The target is the lysozyme inhibitor LprI N-terminal domain-containing protein from Enhygromyxa salina.

Target sequence: MLPALWVVWMVHNPPDIPITLPDSDAHLCDEGDERACARRRESCERAAEYGPDVFDKDTRLQLRERTRAPNLPAGAPDWEALRGYLDDYLHSWSELRMRACTERRTELERCLDRRVRTLSRSLEAWSDGDLGWATTPLDELVPAATHCVDRQTP

Starting minibinder: MKLLPKNPELLREIIEIIEKELGIKLDDSVVDEILSILEELDEEVADFEEEVEYDGEIREIDILVYDNGKRLTFQVILNGKSLVITKEA

The two are predicted to dock like this:
Amino acid sequence: MLPALWVVWMVHNPPDIPITLPDSDAHLCDEGDERACARRRESCERAAEYGPDVFDKDTRLQLRERTRAPNLPAGAPDWEALRGYLDDYLHSWSELRMRACTERRTELERCLDRRVRTLSRSLEAWSDGDLGWATTPLDELVPAATHCVDRQTP
Amino acid sequence: MKLLPKNPELLREIIEIIEKELGIKLDDSVVDEILSILEELDEEVADFEEEVEYDGEIREIDILVYDNGKRLTFQVILNGKSLVITKEA
């Protein structure tokens, strides 16, 4: 009953952000456990890879075709401008996400994860024909990841 | 100064556009939460996820707000549809 409903939910709603486990490897690493340090670094690296993965090969192909559509608004970015902005954003995102994981800044991680989830859903809509990317400045739709750094932490 | 805290009527106008264009009804509790979050944040960017009823099912709506005091942009995502609302001072 509960397991079957959970499985159906997970198939339709897969997690798109890594599950964060209790951070015992961070504690062990602080005590000098080199294997715990290595496992923690690897976990942080995996977390930082989720961002760029939302802008995968299929998404790039679909968006490139959308930038070639007829009758786009006059101010719409071309493919190189759109791709360049997203690549630069995701590179910055990954660096910040790695740093947030390494420094154990949980609220920064949460902010960054929400932003890339929103981007992933925007990319799906744009790939399906939504023109938000063409009619609105990209820095308003996909604000710099550094905005997550400026938030106050308790 | 951000546009939205100075103009609470503007939030109501934007909510009406969202409800009309996406065919949903946002509960007053959702609207109050959005306003509360935006009043407490003194930053250019805020984002939230909310649950709404759409076509008899609970769906997740994503909202990203950009407010630099001169331009206010709402990006709202539901069911693979994106709605962008922009207001200027």
């Amino acid at each position: 009953m509960l397991p079957a409903l959970w499985v159906v939910w997970m198939v339709h709603n897969p997690p798109d952000i890594p599950i964060t486990l209790p951070d015992s490897d961070a504690h062990l690493c602080d005590e000098g456990d080199e294997r715990a340090c290595a496992r923690r670094r690897e976990s942080c690296e995996r977390a930082a890879e989720y961002g760029p993965d939302v802008f995968d090969k299929d998404t790039r192909l679909q968006l490139r075709e959308r930038t070639r559509a007829p009758n786009l608004p006059a101010g719409a970015p071309d493919w190189e401008a759109l791709r360049g902005y997203l690549d630069d954003y995701l590179h910055s995102w990954s660096e910040l996400r790695m740093r947030a994981c390494t420094e154990r800044r949980t609220e920064l991680e949460r902010c960054l994860d929400r932003r890339v989830r929103t981007l992933s859903r925007s990319l799906e809509a744009w790939s399906d024909g939504d023109l938000g990317w063409a009619t609105t400045p990209l820095d308003e739709l996909v604000p710099a990841a550094t905005h997550c750094v400026d938030r106050q932490t308790p | 100064m951000k546009l939205l805290p100075k103009n609470p009527e503007l939030l109501r106008e934007i909510i009406e556009i969202i409800e009309k264009e996406l065919g949903i009804k946002l509960d007053d509790s959702v609207v109050d939460e959005i306003l509360s979050i935006l009043e407490e944040l003194d930053e250019e960017v805020a984002d939230f996820e909310e649950e709404v009823e759409y076509d008899g099912e609970i769906r997740e709506i994503d909202i990203l707000v950009y407010d630099n005091g001169k331009r206010l942009t709402f990006q709202v995502i539901l069911n693979g549809k994106s709605l962008v609302i922009t207001k200027e001072a």

All structures and binding outcomes described here are computer predictions, not measurements.

Q: How do the binder substitutions Y66V, I77F and V84L affect the starting design?

A: The variant is a better predicted binder and becomes the reference, on which further variants are built and judged. On strand 2, V66 keeps the contact with target E140 and adds P143. On strand 3, F77 lies against target T118 and R121, where isoleucine met R121 and S122. On strand 4, L84 retains target L141 but loses T136. Improved nonpolar fit is plausible, though no single substitution can be credited.

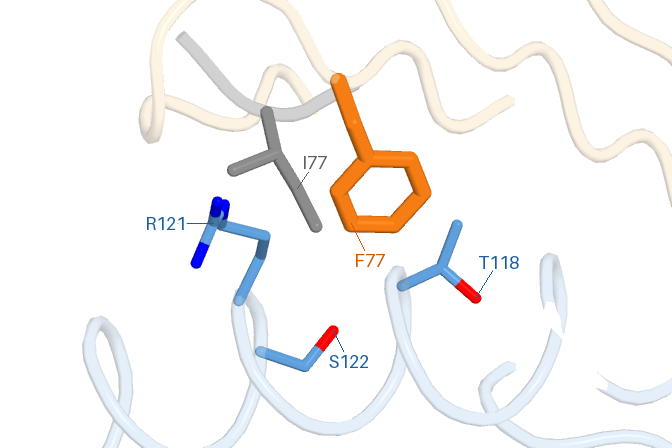
Binder I77F, old side chain gray and new orange, beside target T118, R121 and S122 in blue. In every panel, a dashed line is a polar contact in that particular model; the description keeps to bonds found in a majority of the models.

Q: What follows from E43D and L84P?

A: This is a poorer predicted binder. In a binder loop, D43 hydrogen-bonds to target H147 instead of resting against D150 and R151. P84 loses target L141, and the binder shifts. Proline lacks a backbone NH and may disturb strand 4, but either substitution could be responsible.

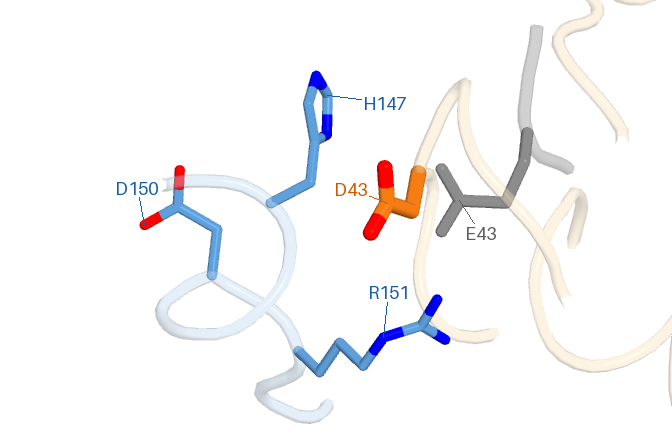
Binder E43D with target H147, D150 and R151.

Q: How does a variant with E60D, V66K and R71Y fare?

A: It is a far poorer predicted binder, with no reliable placement on the target. Binder E60, on strand 2, only grazes target R117 in the reference. More seems at stake in replacing V66, which meets target E140 and P143, and strand 3's R71, whose salt bridge to target E140 tyrosine cannot reproduce.

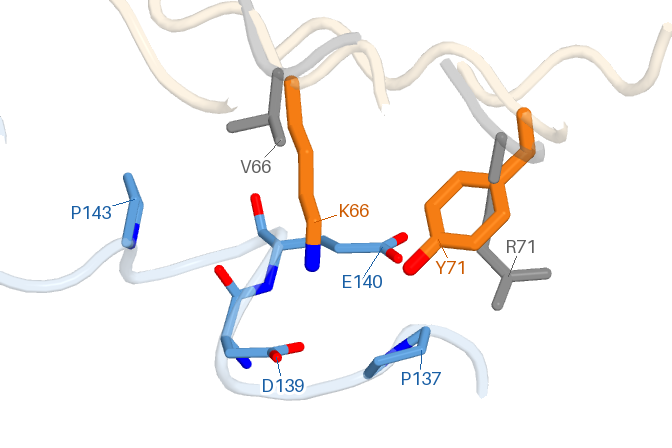
Binder V66K and R71Y, overlaid on the reference pose, with target P137, E140 and P143.

Q: What about E60Q, N68D and F77Y?

A: They give a far poorer predicted binder, in a shifted position. Binder loop residue N68 hydrogen-bonds to target E140, whereas D68 puts a negative charge beside that acid, probably repelling it. Y77 keeps target R121 but loses T118, while Q60 remains marginal.

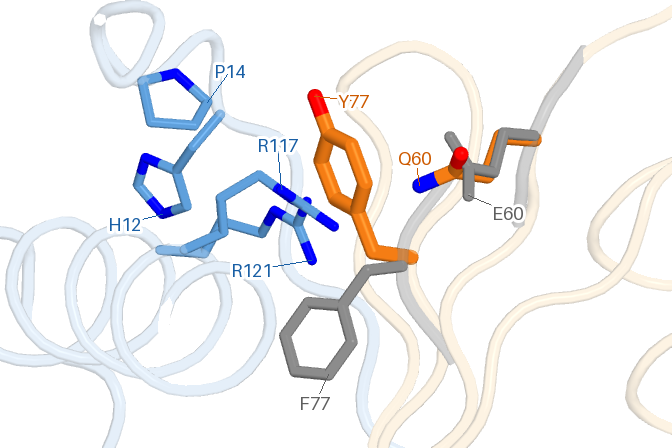
Binder F77Y and E60Q near target R117 and R121, with the reference overlaid on the new pose.

Q: What do E43N and Q75S do?

A: Predicted binding is about the same, and the reference stays. N43 lets go of target D150 and R151. On strand 3, the short S75 loses glutamine's hydrogen bond to the backbone of target L141 and scarcely reaches that residue. New salt bridges from binder E60 and D62 to target R121 may compensate.

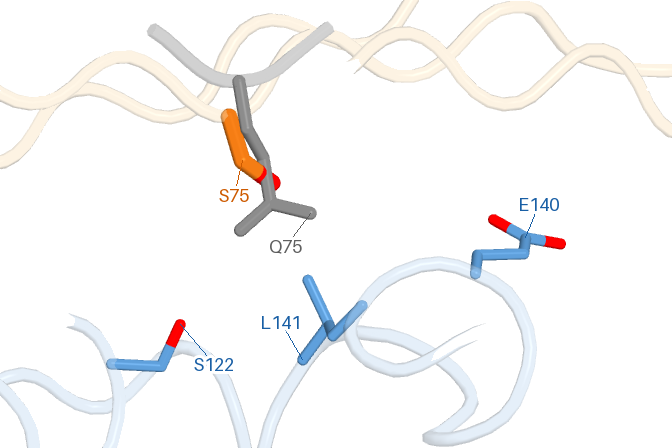
Binder Q75S with target S122, E140 and L141.

Q: Suppose the substitutions are E51D, E60Q and F77N. What happens?

A: The variant is a comparable predicted binder and is not adopted. Binder position 51, on strand 1, makes no lasting contact either way, and 60 remains peripheral. N77 loses target T118 but still meets R121, while binder Q75 picks up T118. An aromatic ring at 77 therefore seems dispensable in this setting.

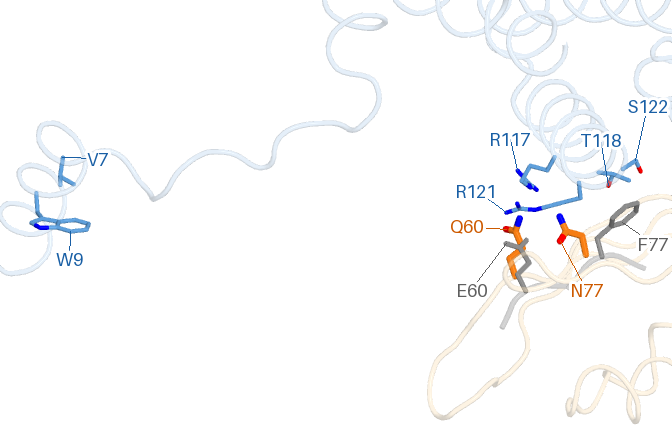
Binder F77N and E60Q with target R117, T118, R121 and S122.

Q: How do D62S, V66K and F77I work out together?

A: The result is a far poorer predicted binder. On strand 2, S62 gives up aspartate's salt bridge to target R117 and its contacts with R114 and T118. K66 hydrogen-bonds to the backbone of target D139 but loses P143, while I77 keeps phenylalanine's partners. Both V66K variants fare badly, hinting that lysine is unsuitable despite the nearby target E140, although neither isolates it.

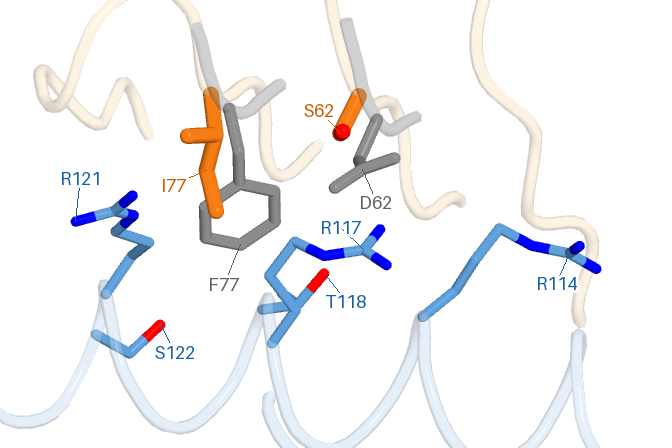
Binder F77I and D62S with target R114, R117, T118 and R121.

Q: What is the effect of D47E, E60D and F77Y?

A: They make a much poorer predicted binder. On strand 1, D47 forms salt bridges with target R114 and R115; the longer E47 keeps only the first, suggesting that reach matters as well as charge. D60 has no stable contact, Y77 hydrogen-bonds to target R121 but loses T118, and the binder moves, as it does in the other F77Y variant.

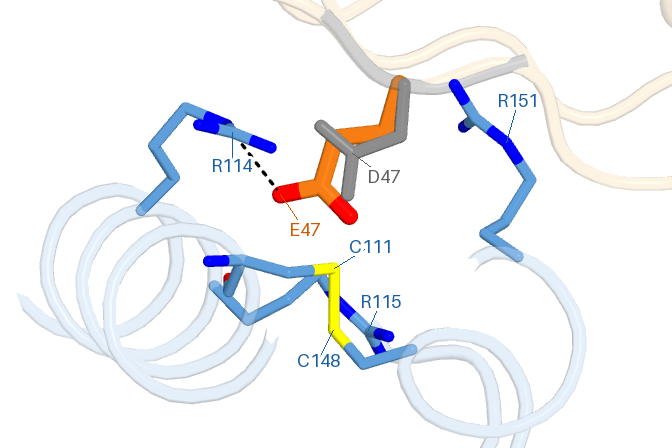
Binder D47E near target R114, R115 and R151, with the reference overlaid on the new pose.

Q: Where do E43D, F48N and E49D leave the design?

A: It becomes a poorer predicted binder. D43 hydrogen-bonds to target H147 but remains near the negative D150. On strand 1, N48 loses phenylalanine's faint contacts with target R114 and R151. The shorter D49 retains a salt bridge to target R117 but no longer forms one with R114. Shortening either acid could contribute.

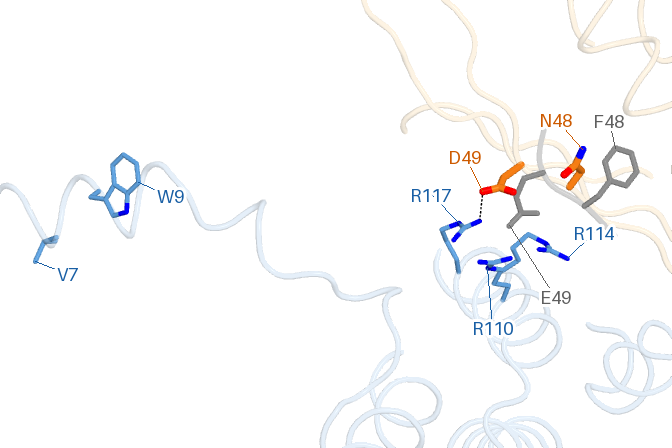
Binder E49D and F48N with target R110, R114 and R117.

Q: What comes of L64Q, R71K and T73W?

A: The variant is a far poorer predicted binder and cannot be placed with confidence. In the reference, strand 2's L64 touches target P143, while strand 3's R71 and T73 both meet target E140. Making 64 polar, removing the guanidinium at 71 or crowding 73 with tryptophan might each spoil this patch.

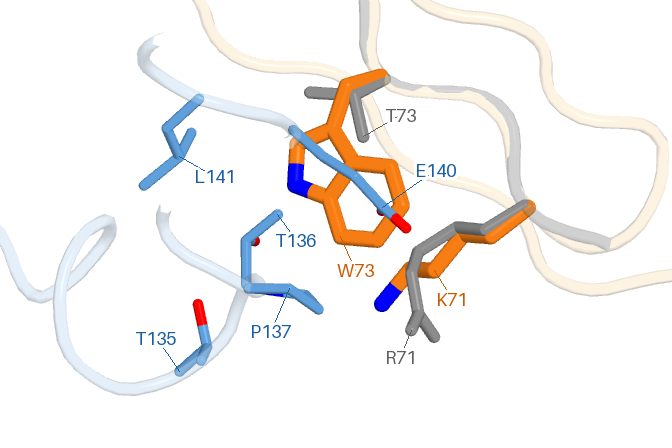
Binder T73W and R71K, overlaid on the reference pose, with target P137, E140 and L141.

Q: How does the pair M1E and D62S perform?

A: It yields a better predicted binder, and both substitutions enter the new reference. Binder position 1, in a loop, has no persistent target contact before or after. S62 trades the salt bridge to target R117 for a hydrogen bond to R121. Binder E49 and E60 gain salt bridges to that same arginine, and L64 gains target T118. A small neutral residue may let the neighbouring acids engage, though M1E could contribute. The earlier loss with D62S thus probably involves its companions, V66K and F77I.

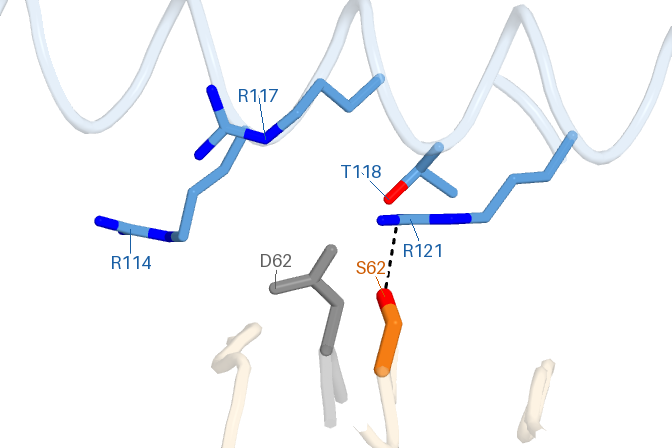
Binder D62S with target R114, R117, T118 and R121.

Q: What happens with K2L, E49P and Q75Y?

A: This is a far poorer predicted binder, and its position shifts. P49 loses the salt bridges to target R117 and R121 and may distort strand 1. Y75 hydrogen-bonds to target W126 and D130 instead of S122 and the L141 backbone, so new hydrogen bonds alone guarantee no gain. Binder loop position 2 stays out of steady contact.

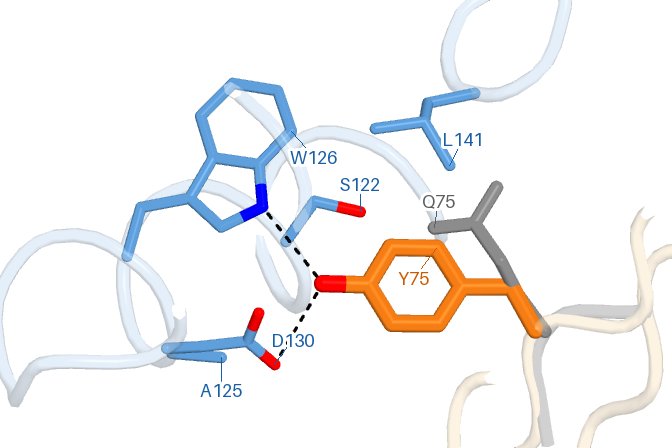
Binder Q75Y near target S122, W126, D130 and L141, with the reference overlaid on the new pose.

Q: How does the design respond to L64K, N68D and F77L?

A: It becomes a far poorer predicted binder, with no dependable bound arrangement. Binder L64 lies against target R115, T118 and P143, so lysine would bring positive charge near an arginine. D68 would again set an acid beside target E140. Both repulsions are plausible, and L77 also replaces a ring that covers target T118, R121 and S122.

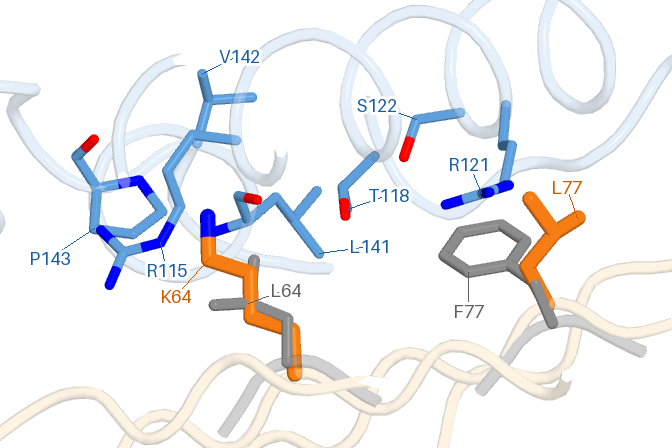
Binder L64K and F77L, overlaid on the reference pose, with target R115, T118, R121 and P143.

Q: What results from E43K and E60K?

A: Predicted binding is essentially unchanged, and the reference stands. K43 loses target D150 and R151, and K60 loses the salt bridge to target R121, while binder S62 gains a hydrogen bond to target T118. Neither glutamate appears essential.

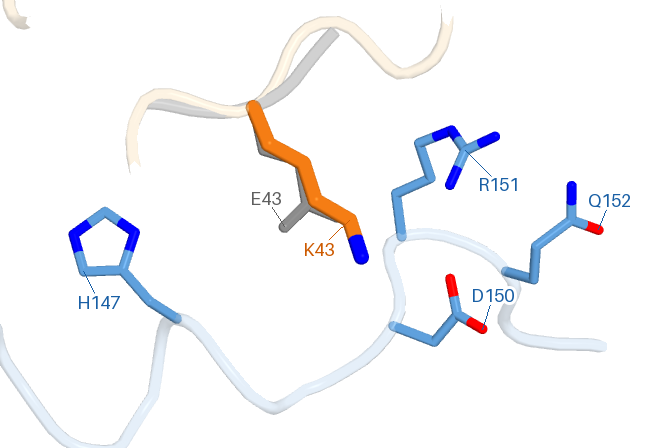
Binder E43K with target H147, D150 and R151.

Q: How do E43D and F77L fare together?

A: They produce a far poorer predicted binder. D43 gains a hydrogen bond to target H147 and a salt bridge to R151, while L77 keeps target T118 and R121 but loses S122. Binder E49 also loses its bridge to target R121, and L64 its contact with target R115. These modest changes do not explain so large a drop.

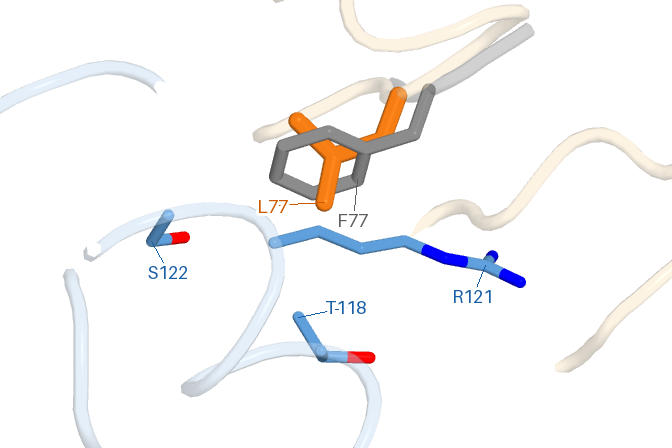
Binder F77L with target T118, R121 and S122.

The best design overall carries M1E, D62S, Y66V, I77F and V84L. It is a far better predicted binder than the start, with a confidently modelled interface.

Final sequence: EKLLPKNPELLREIIEIIEKELGIKLDDSVVDEILSILEELDEEVADFEEEVEYDGEIREISILVVDNGKRLTFQVFLNGKSLLITKEA

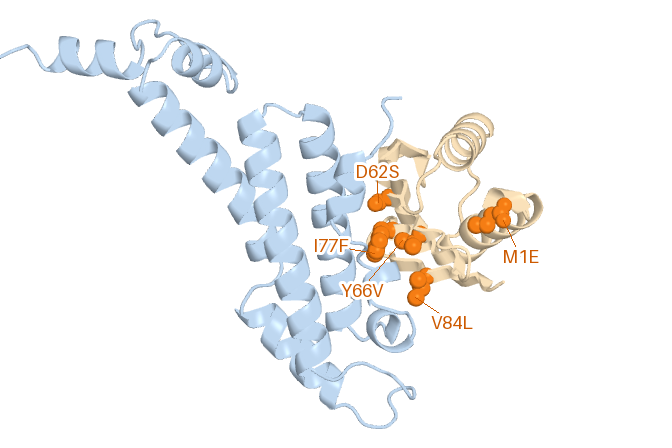
The final complex, target pale blue and binder pale orange, with side chains that differ from the start as orange spheres.

Against the target's arginines, the predictions favor well-placed binder acids: D47 for target R114, R115 and R151, and E49 for R117 and R121, with a small polar S62 alongside. They favor nonpolar L64 and V66 over target P143, L84 on target L141, and F77 across target T118, R121 and S122, although one variant tolerates N77. Binder N68 and R71 complement target E140, while Q75 hydrogen-bonds to target S122 and the L141 backbone, with serine tolerated once.

Binder positions 43 and 60 accept even lysine, yet every variant with aspartate at either is a poorer predicted binder. The predictions also disfavor an acid at 68, lysine at 64 or 66, proline at strand positions 49 or 84, tyrosine or leucine at 77, and replacing D47 or R71. Since all substitutions come in combinations, each of these preferences remains an inference.